Engineer: Which surface does this minibinder cover? The target is a methylated-DNA-[protein]-cysteine S-methyltransferase DNA binding domain-containing protein from the Microgenomates group.

Target: MKLDKVFEIVSKIPKGKVMTYGQIAKILDTNPRLVGFALHRNKDIEKVPCHRVVKSDGHLATGYAHGGIEKQRDKLEQEGILFAGNRIDLQKSLFS

Starting binder: NEMYELLNNDGMPMEELKRRATEIVRRSPDALESARVLARAFADDGDEGEQFAKALIAYAKSLQ

Modelled complex:
């Protein structure tokens, strides 16, 4: 079981940065579907900022639980993330 | 957990995965919540995954 490992990684993403589902999956040697599954079950968004996890193409995921895509975008913009249309510039914003 | 076991199956063809995910939603006492969990799981599966995620949520709403 790797759900806690997902939360541990996500808890370290600073404001103004994001990670992708694929990036986290690679770190944990698992598949991105299980990362998405784990993040949906997050019960403590203050400790685990799952809104900072995005798709590999820079778009936001369907199914984000805490108010949907528009709320996730609002949080990211407040933290300094810049969108070009509906896409984040991952070269500027990716945490590594 | 039936969702976990489905999603942890790396060898399953995408069409079979979609079919089984749809059945989980159909049988779920809370179809919309089940669909949201599964939709998030398909988030980074490209255009096909995103299209399926949207379809799954729409399907769950049709059951309500």
């Amino acid at each position: 079981m790797k759900l806690d490992k997902v939360f541990e990684i996500v808890s370290k993403i600073p404001k103004g940065k994001v990670m992708t589902y694929g990036q986290i999956a690679k770190i944990l040697d698992t598949n991105p579907r299980l990362v998405g599954f784990a993040l949906h079950r997050n019960k403590d968004i203050e400790k685990v900022p799952c809104h900072r996890v995005v798709k590999s193409d820079g778009h936001l995921a369907t199914g984000y639980a805490h108010g949907g895509i528009e709320k996730q975008r609002d949080k990211l913009e407040q933290e300094g993330i810049l969108f070009a249309g509906n896409r984040i510039d991952l070269q500027k914003s990716l945490f590594s | 957990n039936e969702m976990y076991e489905l999603l942890n199956n790396d060898g399953m063809p995408m069409e079979e995965l979609k079919r089984r995910a749809t059945e989980i939603v159909r049988r779920s006492p809370d179809a919309l919540e089940s669909a949201r969990v599964l939709a998030r799981a398909f988030a980074d599966d490209g255009d096909e995954g995103e299209q399926f995620a949207k379809a799954l949520i729409a399907y769950a709403k049709s059951l309500q």

Analyst: It covers the target helix bearing Arg33, Leu34, Phe37 and His40, nearby Tyr21, and loop residues around Lys55 and Thr62. All structures and outcomes here are computed predictions, assessed at the interface rather than measured.

Engineer: Each round alters the incumbent, the best binder so far. What does A43L do?

Analyst: It is predicted to weaken binding. Ala43, in the binder's third helix, rests against target Tyr21. With leucine the binder cannot be placed reliably, perhaps because room is limited.

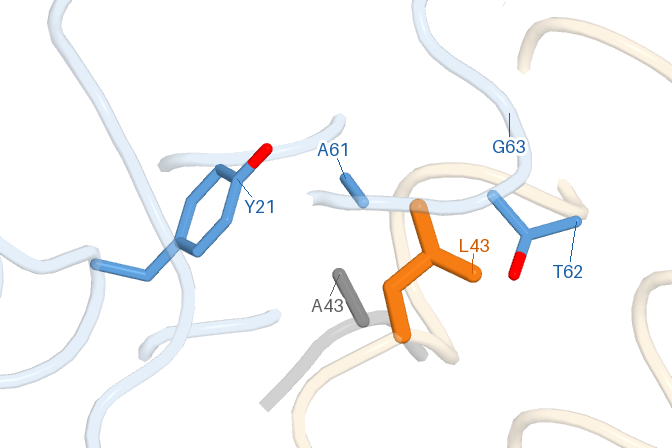
A43L near target Tyr21 and Ala61, with the old side chain gray, the new orange and target residues blue. These views use one predicted model apiece and draw its polar contacts as dashes; some don't hold up in repeat predictions, and the text doesn't count them.

Engineer: And M14Y, in the second helix?

Analyst: The modelled interface improves, making this the incumbent. Either side chain only grazes target Arg33. Elsewhere, binder Ala41 and Asp45 gain packing against target Phe37 and Arg33 respectively, while binder Glu50 loses its hydrogen bond to target Thr62 and approaches target Asp57. The benefit may be indirect.

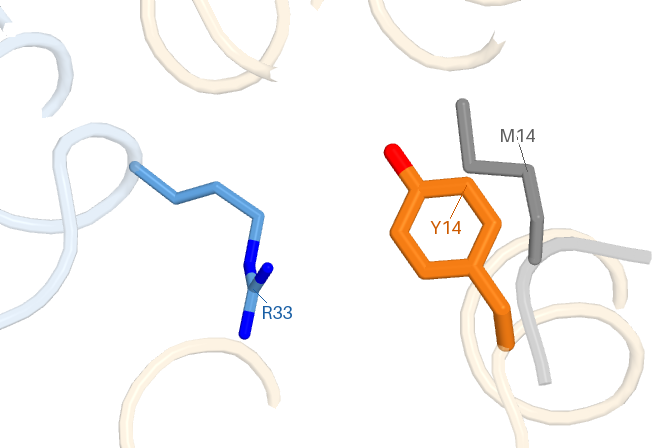
M14Y beside target Arg33.

Engineer: What about V37L, in the third helix?

Analyst: Predicted binding is essentially unchanged, so valine stays. Both hydrophobic side chains lie against target Phe37 and His40, although with leucine, binder Ala41 loses contact with that phenylalanine.

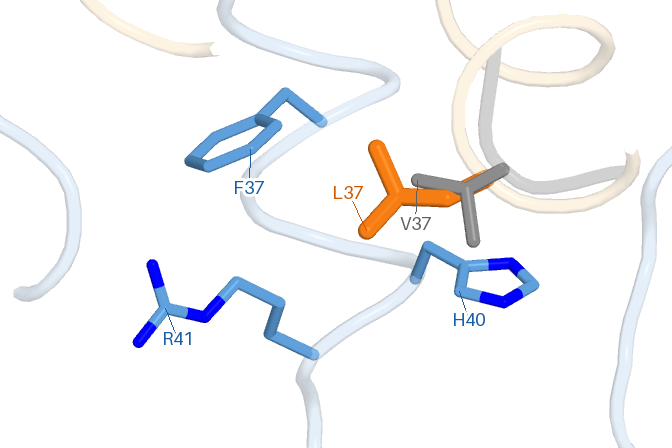
V37L with target Phe37, His40 and Arg41.

Engineer: How does M3K+R40Q fare?

Analyst: It is a much poorer predicted binder. Met3, in the binder's first helix, touches target Phe37. Arg40, in its third, hydrogen-bonds to target Tyr21 and lies along Gly36, Leu39 and His40. The variant has no dependable placement, and neither substitution can be blamed alone.

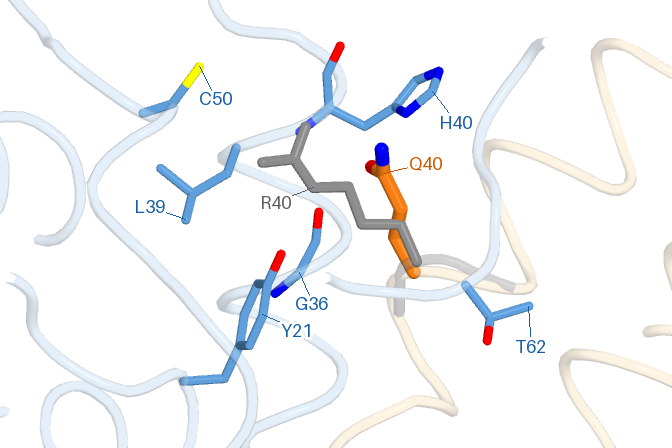
R40Q overlaid on the earlier pose, with target Tyr21 and His40.

Engineer: And E33R?

Analyst: The calculation disfavors it. Binder Glu33, in the third helix, hydrogen-bonds to target His40. Arginine replaces an acceptor with a positively charged donor, which may explain why the docking becomes uncertain.

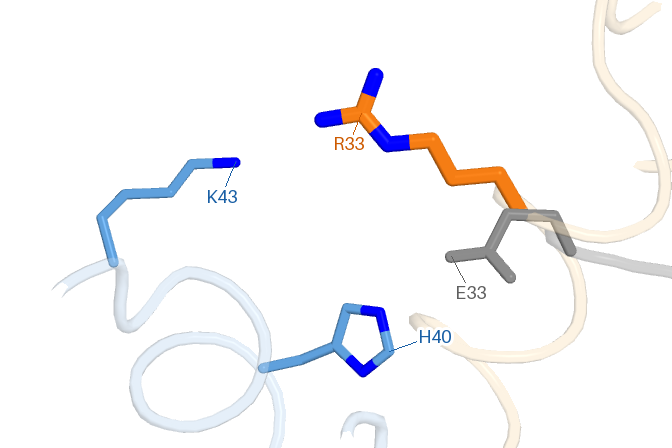
E33R with target His40 and Lys43.

Engineer: What happens with E50L, in the fourth helix?

Analyst: The modelled interface deteriorates sharply. Binder Glu50 forms a salt bridge with target Lys55, despite the like charge of target Asp57 nearby. Leucine cannot pair with lysine, a plausible reason why no convincing complex emerges.

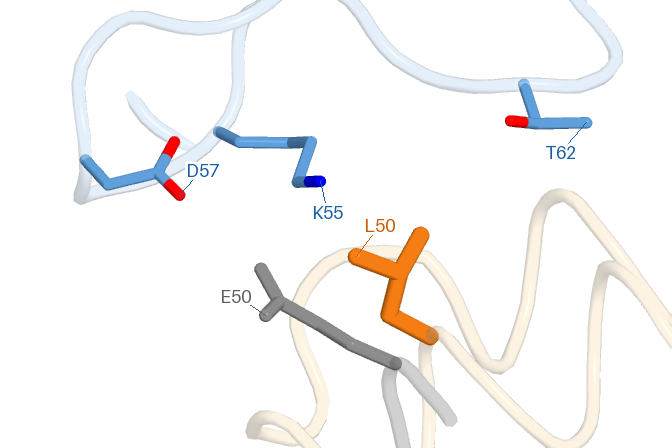
E50L with target Lys55, Asp57 and Thr62.

Engineer: And R40K?

Analyst: It is predicted to bind far worse, with no trustworthy placement. Lysine keeps the charge but lacks arginine's flat, hydrogen-bonding guanidinium group. Positive charge alone seems insufficient beside target Tyr21.

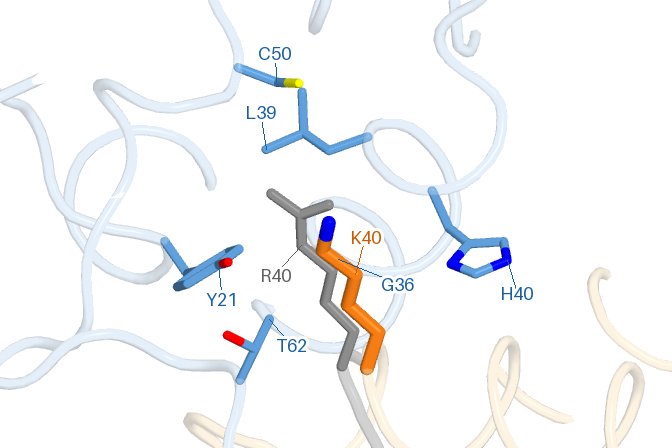
R40K with target Tyr21, Leu39 and His40.

Engineer: What about R40T?

Analyst: It is predicted to strengthen binding greatly and becomes the incumbent. Threonine gives up the hydrogen bond to target Tyr21 and contact with Leu39, but still touches Tyr21, Gly36 and His40. It adds hydrogen bonds to target His40 and the Gly63 backbone, suggesting that its compact hydroxyl group suits these polar partners.

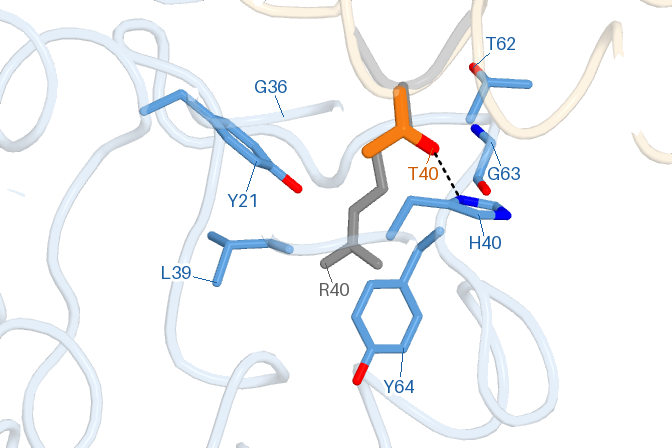
R40T with target Tyr21, His40 and Gly63.

Engineer: How does the round with D10Y go?

Analyst: The calculation strongly disfavors it. Binder Asp10, in a loop, only brushes target Asn31. Tyrosine leans on that residue and hydrogen-bonds to target Thr30. These added contacts do not explain the decline.

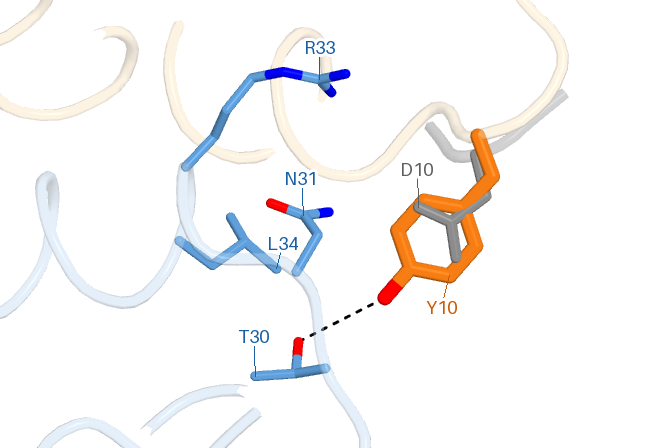
D10Y with target Thr30 and Asn31.

Engineer: And D10E+T40E?

Analyst: This is a much better predicted binder, and both substitutions carry forward. Binder Glu10 has no lasting target contact. Binder Glu40 keeps the hydrogen bond to target His40, trades the Gly63 backbone bond for one to Tyr21, and adds packing against Gly63 and Tyr64. A carboxylate can accept bonds from both tyrosine and histidine, but this round cannot separate the two substitutions' contributions.

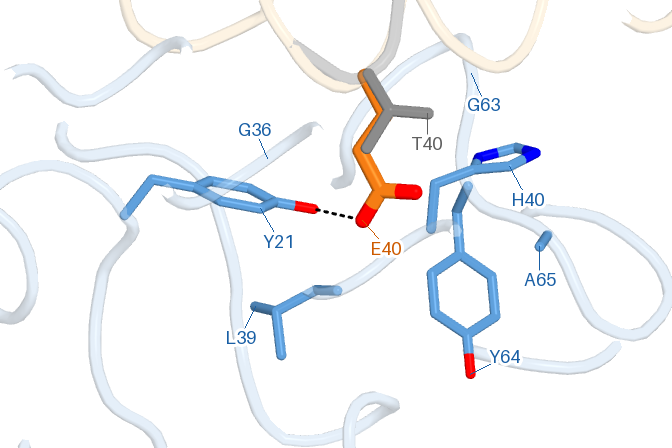
T40E with target Tyr21, His40, Gly63 and Tyr64.

Engineer: What does A41N+E50F do?

Analyst: It is predicted to weaken binding severely, leaving the binder's position unresolved. Binder Ala41, in the third helix, nestles against target Arg33 and Phe37, where a larger, polar asparagine may fit badly. Phenylalanine also cannot keep the salt bridge to target Lys55. Either or both could be responsible.

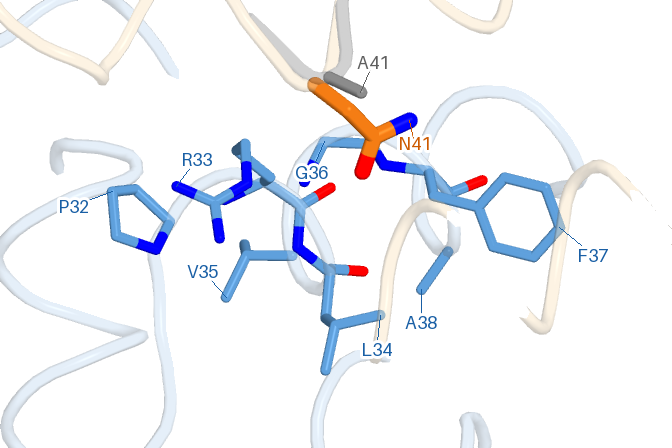
A41N overlaid on the earlier pose, with target Arg33 and Phe37.

Engineer: And I57F, in the fourth helix?

Analyst: It is predicted to bind worse. Isoleucine scarcely reaches target Thr62, whereas phenylalanine sits against both Thr62 and Gly63. The contacts offer no clear reason for the loss.

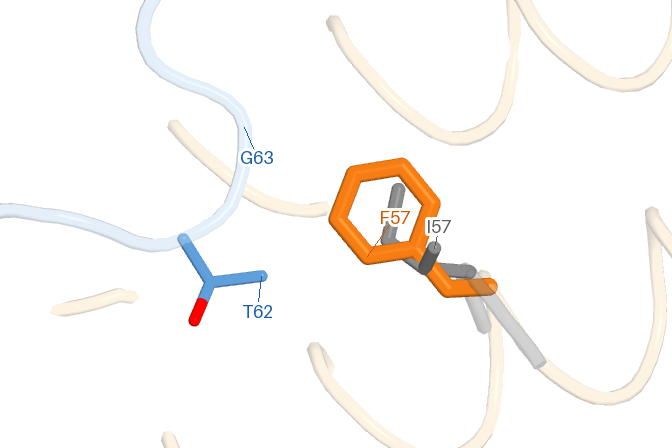
I57F with target Thr62 and Gly63.

Engineer: What about L7Y, in the first helix?

Analyst: It is a far poorer predicted binder. Leucine fits against target Arg33, Leu34 and Phe37, while tyrosine yields no reliable arrangement. Its ring and hydroxyl may be too bulky or polar for this largely hydrophobic patch.

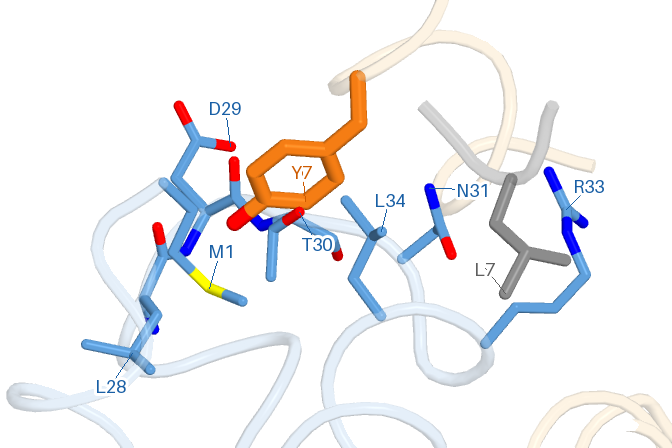
L7Y overlaid on the earlier pose, with target Asn31, Arg33 and Leu34.

Engineer: How does D44I fare?

Analyst: The modelled interface deteriorates greatly. Binder Asp44, in a loop, hydrogen-bonds to target Ser56 and the backbones of Gly22 and Ser56. Isoleucine merely touches target Tyr21 and Pro32. Elsewhere, some packing against target Arg33 and Phe37 disappears, while contacts with Thr62 appear. Nonpolar bulk apparently cannot replace that polar network.

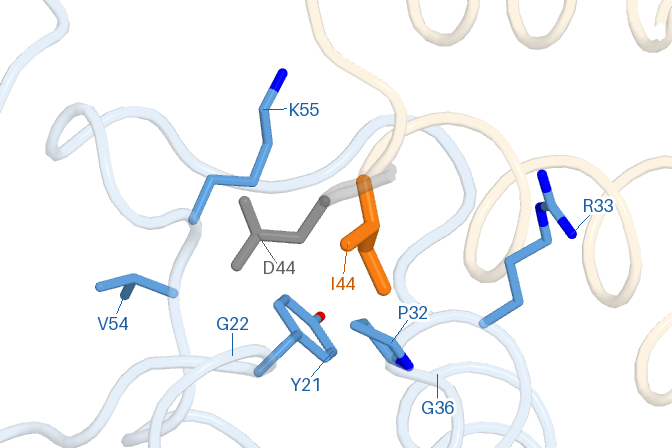
D44I with target Tyr21, Gly22 and Pro32.

Engineer: And E40G?

Analyst: It is strongly disfavored by the calculation. Glycine loses glutamate's hydrogen bonds to target Tyr21 and His40 and only skims Gly36 and Gly63, probably leaving the site underfilled. Binder Ala41 and Ala43 also lose contact with target Phe37 and Lys55, respectively.

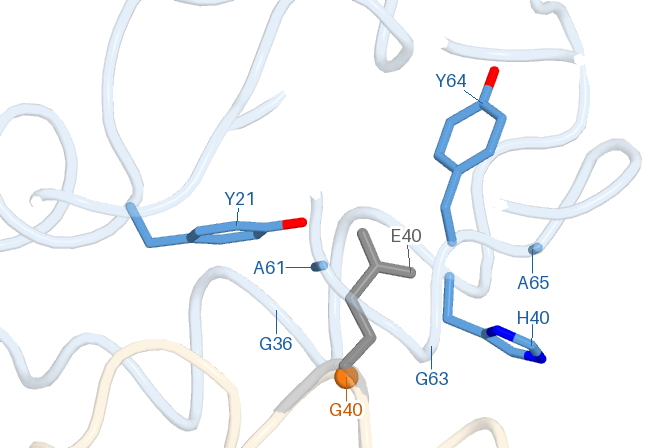
E40G with target Tyr21, Gly36, His40 and Gly63.

Engineer: What about E40L?

Analyst: It is predicted to bind much worse. Leucine retains most of glutamate's packing but neither hydrogen bond. Binder Glu33 also loses its bond to target His40, and binder Ala43 its contact with target Lys55. Filling the space appears insufficient without polar pairing.

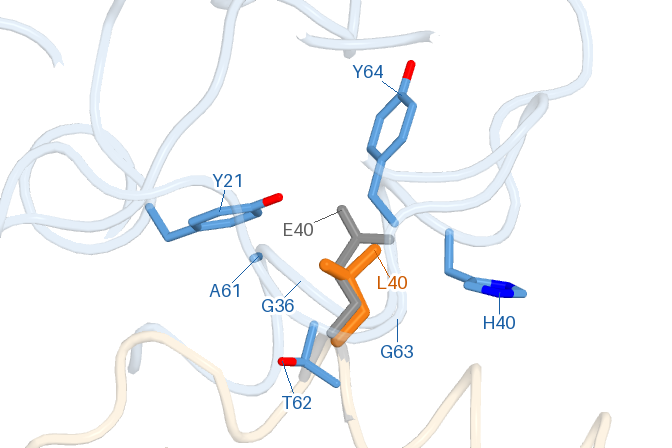
E40L with target Tyr21, His40 and Gly63.

Engineer: Which design is best overall?

Analyst: The incumbent carrying D10E+M14Y+R40E relative to the start. It is a far better predicted binder than the original, with a confidently modelled interface.

Final binder: NEMYELLNNEGMPYEELKRRATEIVRRSPDALESARVLAEAFADDGDEGEQFAKALIAYAKSLQ

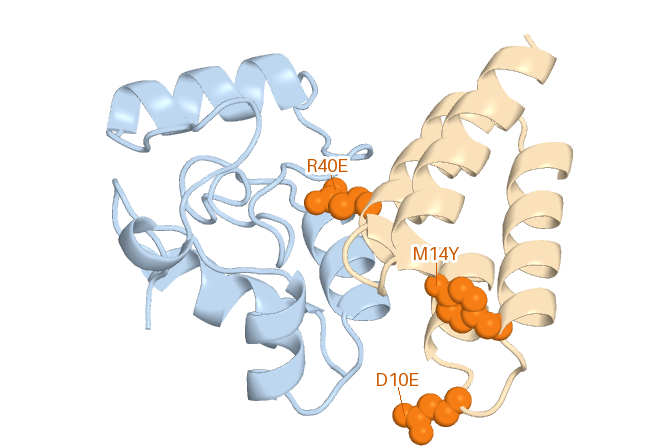
The final complex, with the target pale blue, the binder pale orange and the side chains of D10E+M14Y+R40E as orange spheres.

Engineer: What does this target want from a binder?

Analyst: The predictions favor a side chain at binder position 40 that hydrogen-bonds to target His40 while fitting against Tyr21. Threonine does this, as does glutamate, which bonds to both. They also favor keeping the binder's other acidic anchors: Asp44 at target Gly22 and Ser56, Glu50 at target Lys55, and Glu33 at target His40. Binder Asp45 pairs with target Arg33, though no round tests it.

Around target Arg33, Leu34 and Phe37, the favored model uses hydrophobic packing from binder Met3, Tyr4, Leu7, Val37 and Ala41, with leucine tolerated at 37. Binder Tyr14 is favored despite little direct contact.

The calculations argue against glycine, leucine or lysine at binder position 40, hydrophobic replacements at 44 and 50, arginine at 33, leucine at 43, and the aromatic rings tried at 7, 10 and 57, even where these add contacts.